# Editing a nanobody against a Chloroflexota nucleotidyltransferase

The target is a nucleotidyltransferase from Chloroflexota, possibly a single domain of it: MSQMNYSELLKHRDDLKRIAAKYKIREIYVIGSVARDQTSSSSDIDFLIELAEGASALGVGGFSYEAEKLLGISVDVIPSFALPGISDGQFKANIEDDAIAL

The starting nanobody, numbered sequentially like the target, is: QVQLQESGGGLVQAGGSLRLSCAASGYSVSALNMGWYRQAPGKEREFVAAIFIGGSTLYADSVKGRFTISRDNAKNTVYLQMNSLKPEDTAVYYCAALDPADPDTEYWGQGTQVTVSS

All structures and binding effects described here are computed, not measured.

## L98Q

The first candidate, L98Q in CDR3, is predicted to bind better and becomes the template. Leucine rests against the target's L58, and glutamine does the same, so the contacts don't explain the gain. One possibility is that the position is partly exposed, letting glutamine's methylenes touch the target while its amide stays in water.

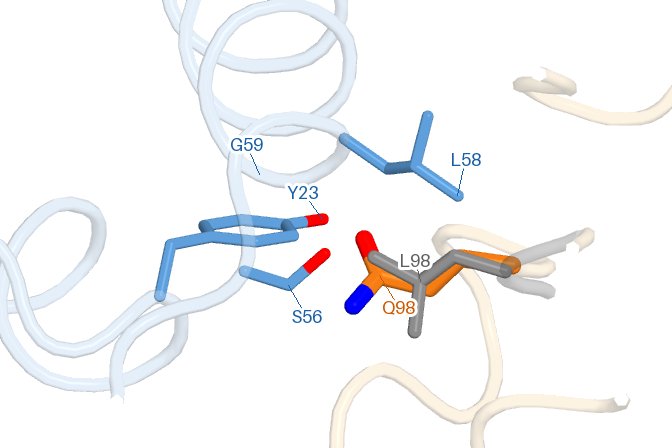
L98Q beside target residues Y23, S56, L58 and G59, with the old side chain in gray, the new one in orange and the target in blue. Only one of the repeated predictions is pictured each time, with dashes for its possible hydrogen bonds; some don't hold up in repeat predictions, and the text doesn't count them.

## A50F

With A50F in CDR2, the modelled interface deteriorates sharply, and the edit is dropped. Alanine only grazes the target's L58, whereas phenylalanine presses against both A57 and L58. Elsewhere, the binder's own L58 loses the target's F81, and the backbone of binder P100 loses its hydrogen bond to target Y23. The ring probably needs more room than there is and pushes other contacts apart.

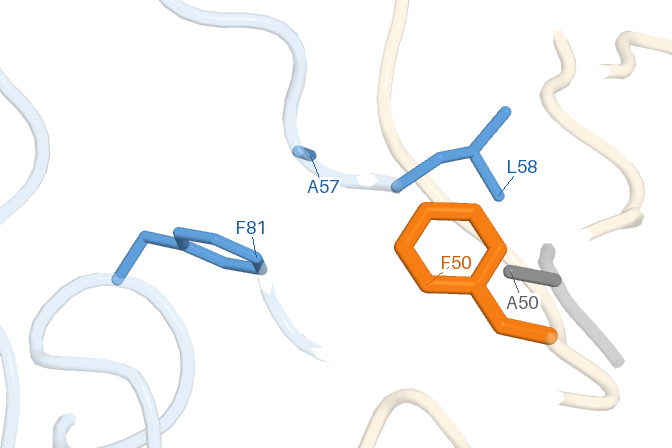
A50F with target residues A57, L58 and F81.

## N33P

N33P, in CDR1, is predicted to weaken binding. Asparagine lies against G61 in a target helix, while proline gives that up and only brushes the target's L58. Binder I53 also leaves target Y65, and the bond from the P100 backbone to target Y23 disappears. A new salt bridge between binder D104 and target K24 does not make up the difference. Proline may fit this surface poorly or distort the local backbone, and the template keeps N33.

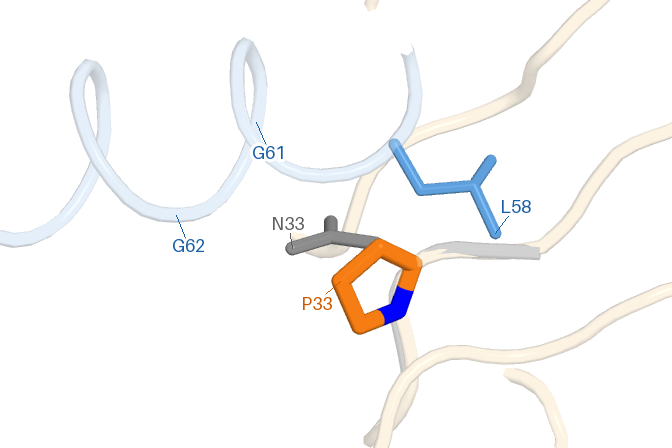
N33P with target residues L58, G61 and G62.

## F52T

The modelled interaction gets much weaker with F52T in CDR2. Phenylalanine covers the target's V60 and G61, but threonine reaches only G61. The surroundings rearrange: binder Y37, L58 and Q98 pick up contacts, while N33 loses target G61, binder L58 loses target F81, and P100 loses its bond to target Y23.

Glycine has no side chain, so it leaves a flat spot on a helix that suits an aromatic ring. Threonine is probably too small to cover it, and F52 stays.

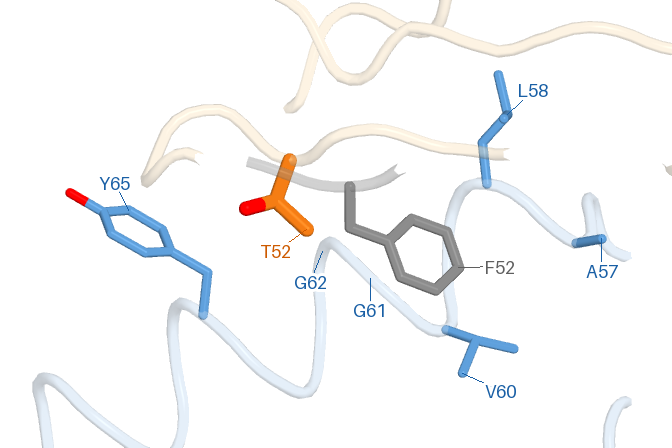
F52T with target residues A57, L58, V60, G61, G62 and Y65.

## E106V

E106V in CDR3 is predicted to be harmful and is not kept. Glutamate hydrogen-bonds to S56 in a target loop and also leans on the target's L58. Valine makes only glancing contact with either. The position appears to need both reach and a polar tip, and a short hydrocarbon branch offers neither.

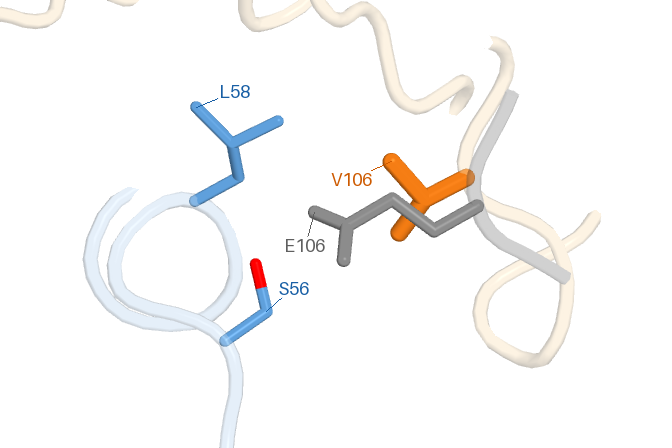
E106V with target residues S56 and L58.

## P103Y

The candidate carrying P103Y in CDR3 is predicted to bind worse than the template. Proline and tyrosine both sit against the target's K22 and Y23, so the contacts offer no clear reason. The larger ring may be awkward to accommodate here, and it finds no new partner in return. Proline remains.

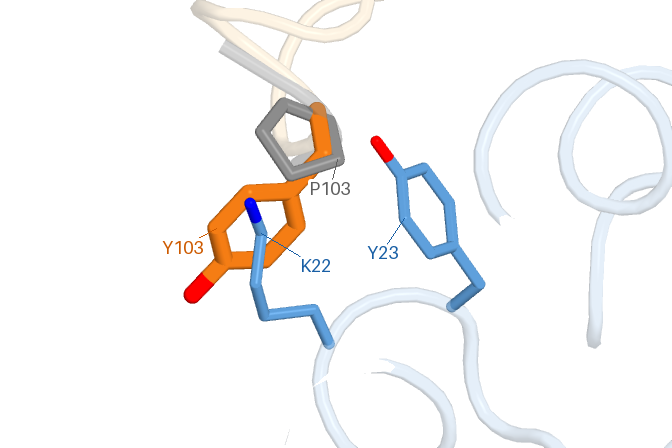
P103Y with target residues K22 and Y23.

## G54N

G54N in CDR2 is predicted to strengthen binding, and it joins L98Q in the template. Glycine has no lasting contact with the target, whereas asparagine hydrogen-bonds to E68 on a target helix. An amide is a natural donor for a carboxylate, so that bond may contribute. Simply replacing a flexible glycine could also help by steadying the loop.

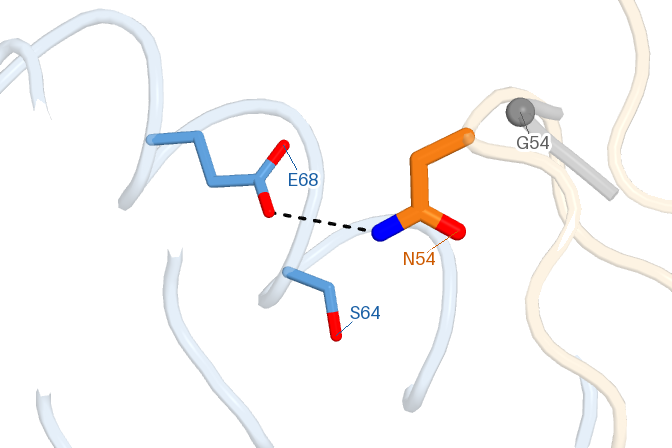
G54N with target residues S64 and E68.

## D99T

The modelled interface improves with D99T in CDR3, making L98Q/G54N/D99T the template. Neither aspartate nor threonine holds a steady contact with the target. Nearby, binder E106 gains contact with the target's L58, while the P100 backbone loses its hydrogen bond to target Y23.

The effect is presumably indirect, perhaps through the loop's shape or the removal of a negative charge. It also shows that a design can lose the P100 bond and still come out ahead.

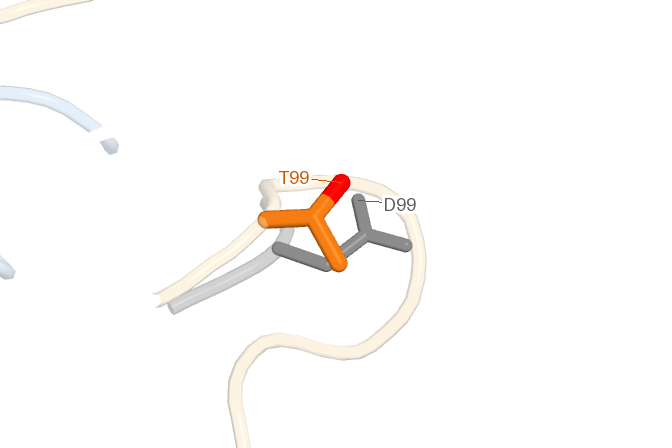
D99T, with no target residue near enough to be drawn.

## A50I

A50I is predicted to weaken binding severely, so alanine stays. Like phenylalanine before it, isoleucine turns a faint touch on the target's L58 into packing against A57 and L58. Binder Y37 also reaches that leucine, but F52 loses it. An aromatic and an aliphatic replacement fare similarly, which suggests that the trouble is bulk: a small residue here seems to let its neighbours settle onto the target.

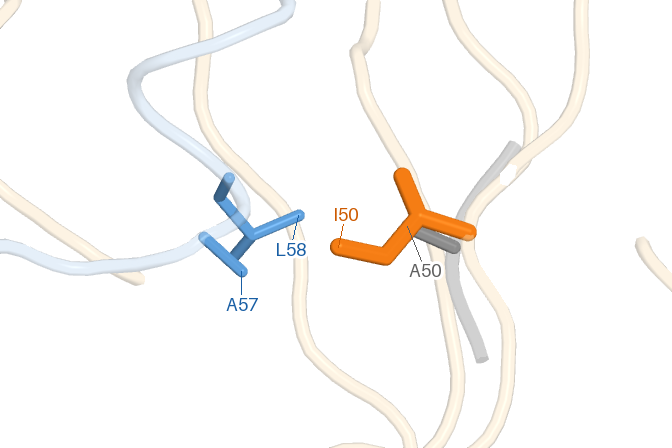
A50I with target residues A57 and L58.

## A96V

A96V, at the base of CDR3, is predicted to be harmless but no more than that. Alanine just reaches the target's L58, and valine makes fuller contact. There seems to be room for a little more hydrocarbon here, yet the extra packing brings no clear benefit, and the template is unchanged.

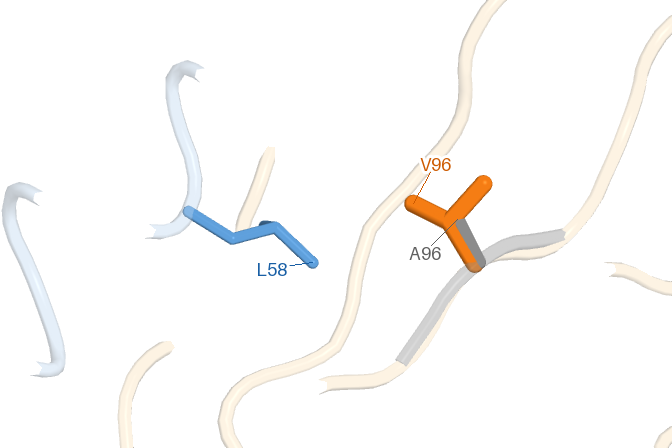
A96V with target residue L58.

## N54S

Predicted binding stays about level with N54S. Serine loses asparagine's hydrogen bond to target E68 and has no steady partner of its own. Binder F52 also slips off the target's L58, and framework residue D61 loses its hydrogen bond to the backbone of target G85.

The E68 bond therefore looks dispensable, and the earlier gain may owe more to replacing glycine than to that particular contact. With nothing to choose between the two, the template keeps asparagine.

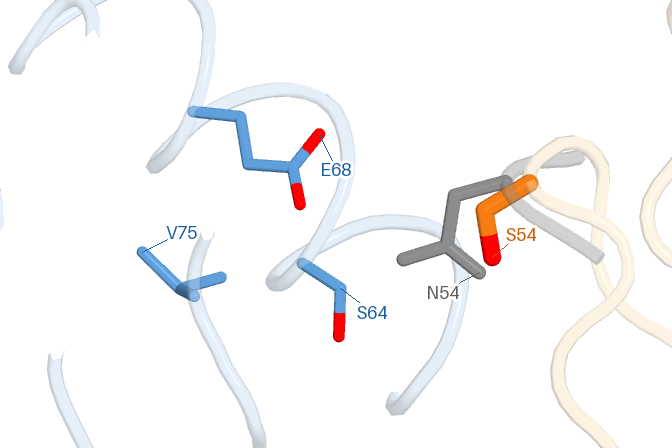
N54S with target residues S64, E68 and V75.

## F52D

For F52D, the predicted loss of binding is large. Phenylalanine in this template spans the target's L58, V60 and G61, and aspartate retains only G61. Binder E106 loses its contact with target L58 as well. As with threonine, much of a nonpolar patch is left uncovered, and placing a carboxylate against it probably carries a cost of its own. The edit is discarded.

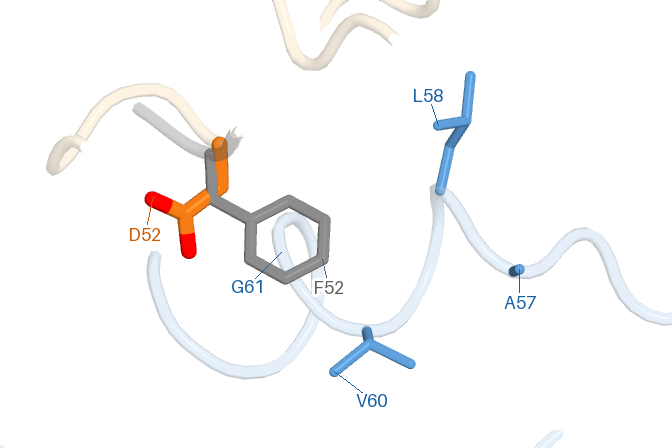
F52D with target residues A57, L58, V60 and G61.

## L58F

Changing the binder's own L58, in CDR2, gives the candidate L58F, whose modelled interaction is weaker. Leucine lies against the target's P79 and F81, but phenylalanine keeps only P79. The bond from binder N54 to target E68 goes too, as does the contact between binder E106 and target L58. Both side chains are hydrophobic, so shape is the likely difference: branched leucine seems to fit where a flat ring cannot. Leucine is retained.

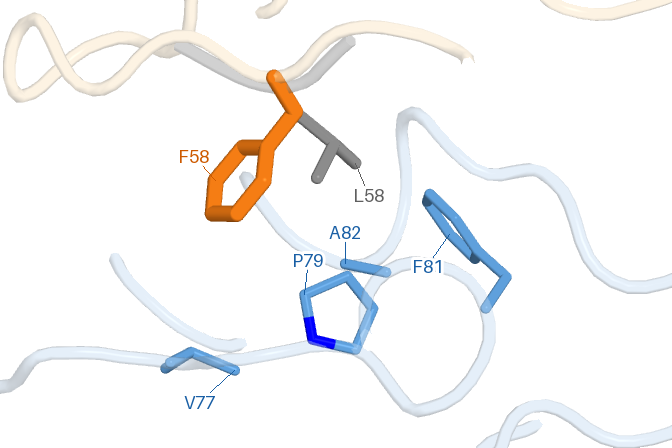
Binder edit L58F with target residues V77, P79, F81 and A82.

## P103V

P103V leaves the modelled interface about as good as before and is not carried forward. Proline rests on the target's Y23 in this template, and valine takes over that contact. Taken with the tyrosine result, this suggests that the position suits a compact nonpolar side chain without depending on proline's rigid ring.

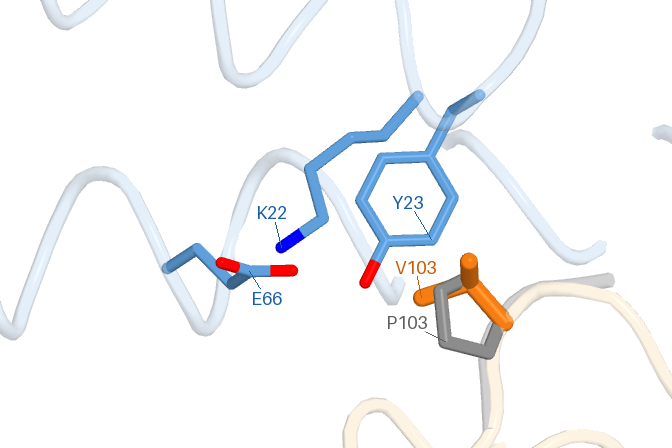
P103V with target residues K22, Y23 and E66.

## Q98W

The Q98W candidate is predicted to bind far worse. Glutamine sits on the target's L58, whereas tryptophan abandons it for Y23 and G62, and binder P103 loses its own hold on Y23. Binder N33 gains a hydrogen bond to the backbone of target G61, and binder K64 meets target G85, but these do not compensate. The indole is probably too large for this spot and displaces part of CDR3. Glutamine stays.

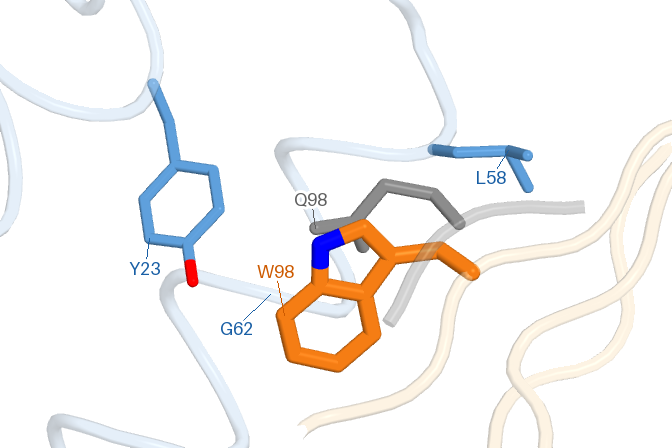
Q98W with target residues Y23, L58 and G62.

## F52S

F52S is predicted to be harmful, though less so than the threonine and aspartate edits. Serine keeps the target's G61 but loses L58 and V60, while binder N33 and E106 lose contact with target G61 and L58, respectively. In exchange, binder N54 hydrogen-bonds to target S64 and lies against Y65, and binder L58 reaches target V60. These adjustments may soften the loss of the ring, but the template keeps phenylalanine.

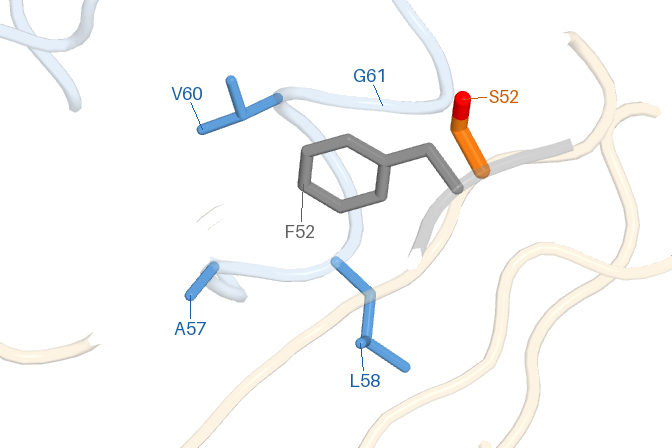
F52S with target residues A57, L58, V60 and G61.

## F52R

The modelled interface deteriorates badly with F52R, which is also set aside. Arginine touches the target's G61 and hydrogen-bonds to the backbone of V77, but gives up phenylalanine's contacts with L58 and V60. Binder Y37 gains target L58 as E106 loses it, and binder K64 gains target G85. Size alone is evidently not enough: every replacement tried here is polar or charged and misses V60, which points to a need for a broad hydrophobic face.

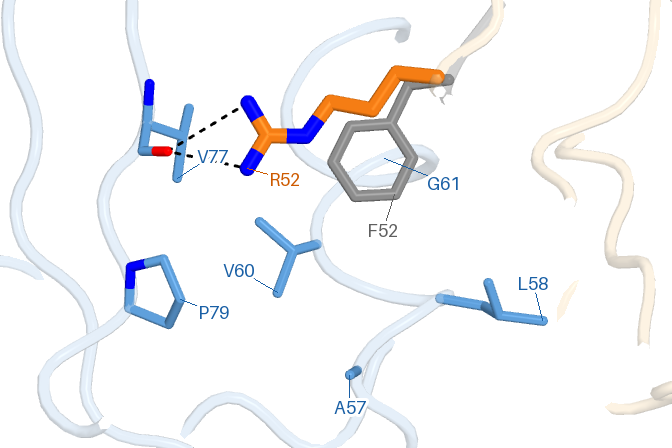
F52R with target residues A57, L58, V60, G61, V77 and P79.

## D104E

D104E in CDR3 makes no appreciable difference to predicted binding, and the template stands. Aspartate is only just in touch with the target's K22, and glutamate has no persistent contact at all. The longer side chain keeps the charge without forming a salt bridge, so this position probably contributes little with either acid.

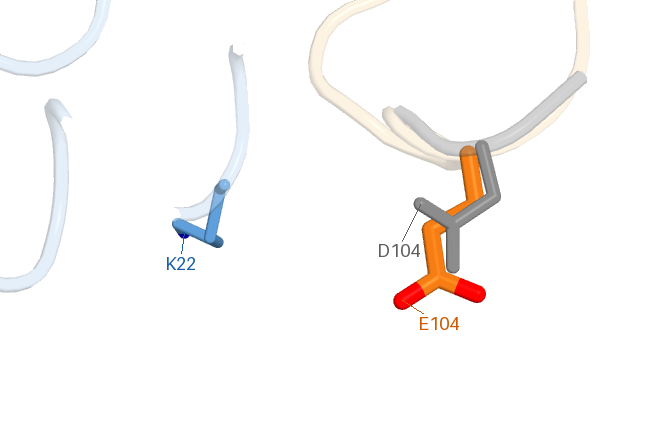
D104E with target residue K22.

## The final design

The best design is L98Q/G54N/D99T. It is predicted to bind far better than the starting nanobody, and its interface is modelled with confidence.

Its sequence is: QVQLQESGGGLVQAGGSLRLSCAASGYSVSALNMGWYRQAPGKEREFVAAIFINGSTLYADSVKGRFTISRDNAKNTVYLQMNSLKPEDTAVYYCAAQTPADPDTEYWGQGTQVTVSS

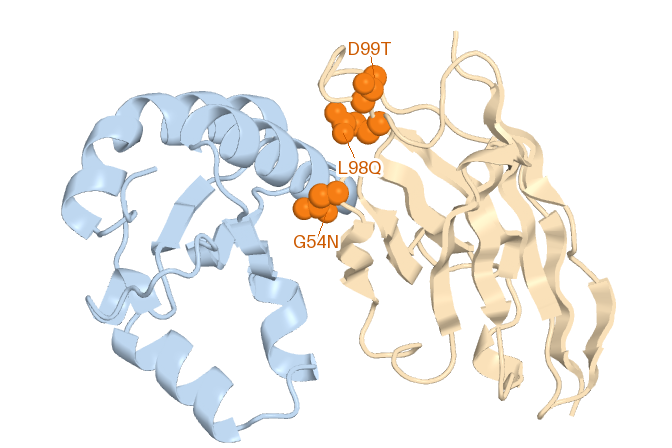
The whole final complex, with the target in pale blue, the binder in pale orange and the side chains that differ from the start as orange spheres.

## What this target wants from a binder

The predictions favor close, uncrowded coverage of the target's helical patch from A57 to G61. Binder F52 is central, laying an aromatic ring across target L58, V60 and G61, with N33 also on G61. Binder L58 supplies a branched hydrophobic side chain for target P79 and F81. Framework F47 covers target A57 and F81, although no candidate tests it, and the same goes for I53 and P100 on target Y65 and for D61 on the backbone of target G85.

Around that core, the models prefer glutamine at binder position 98, against target L58, and a long polar side chain such as glutamate at 106, reaching target S56. Position 103 does equally well with proline or valine on target Y23. Asparagine and serine are comparable at 54, where glycine is less favorable, and threonine is preferred to aspartate at 99 despite having no steady contact.

The predictions argue against polar or charged replacements for binder F52, added bulk at 50, proline at 33, valine at 106, and aromatic rings at 58, 98 or 103. On this surface, a new contact often comes at the expense of existing ones, and the favored edits are modest changes that leave the hydrophobic core in place.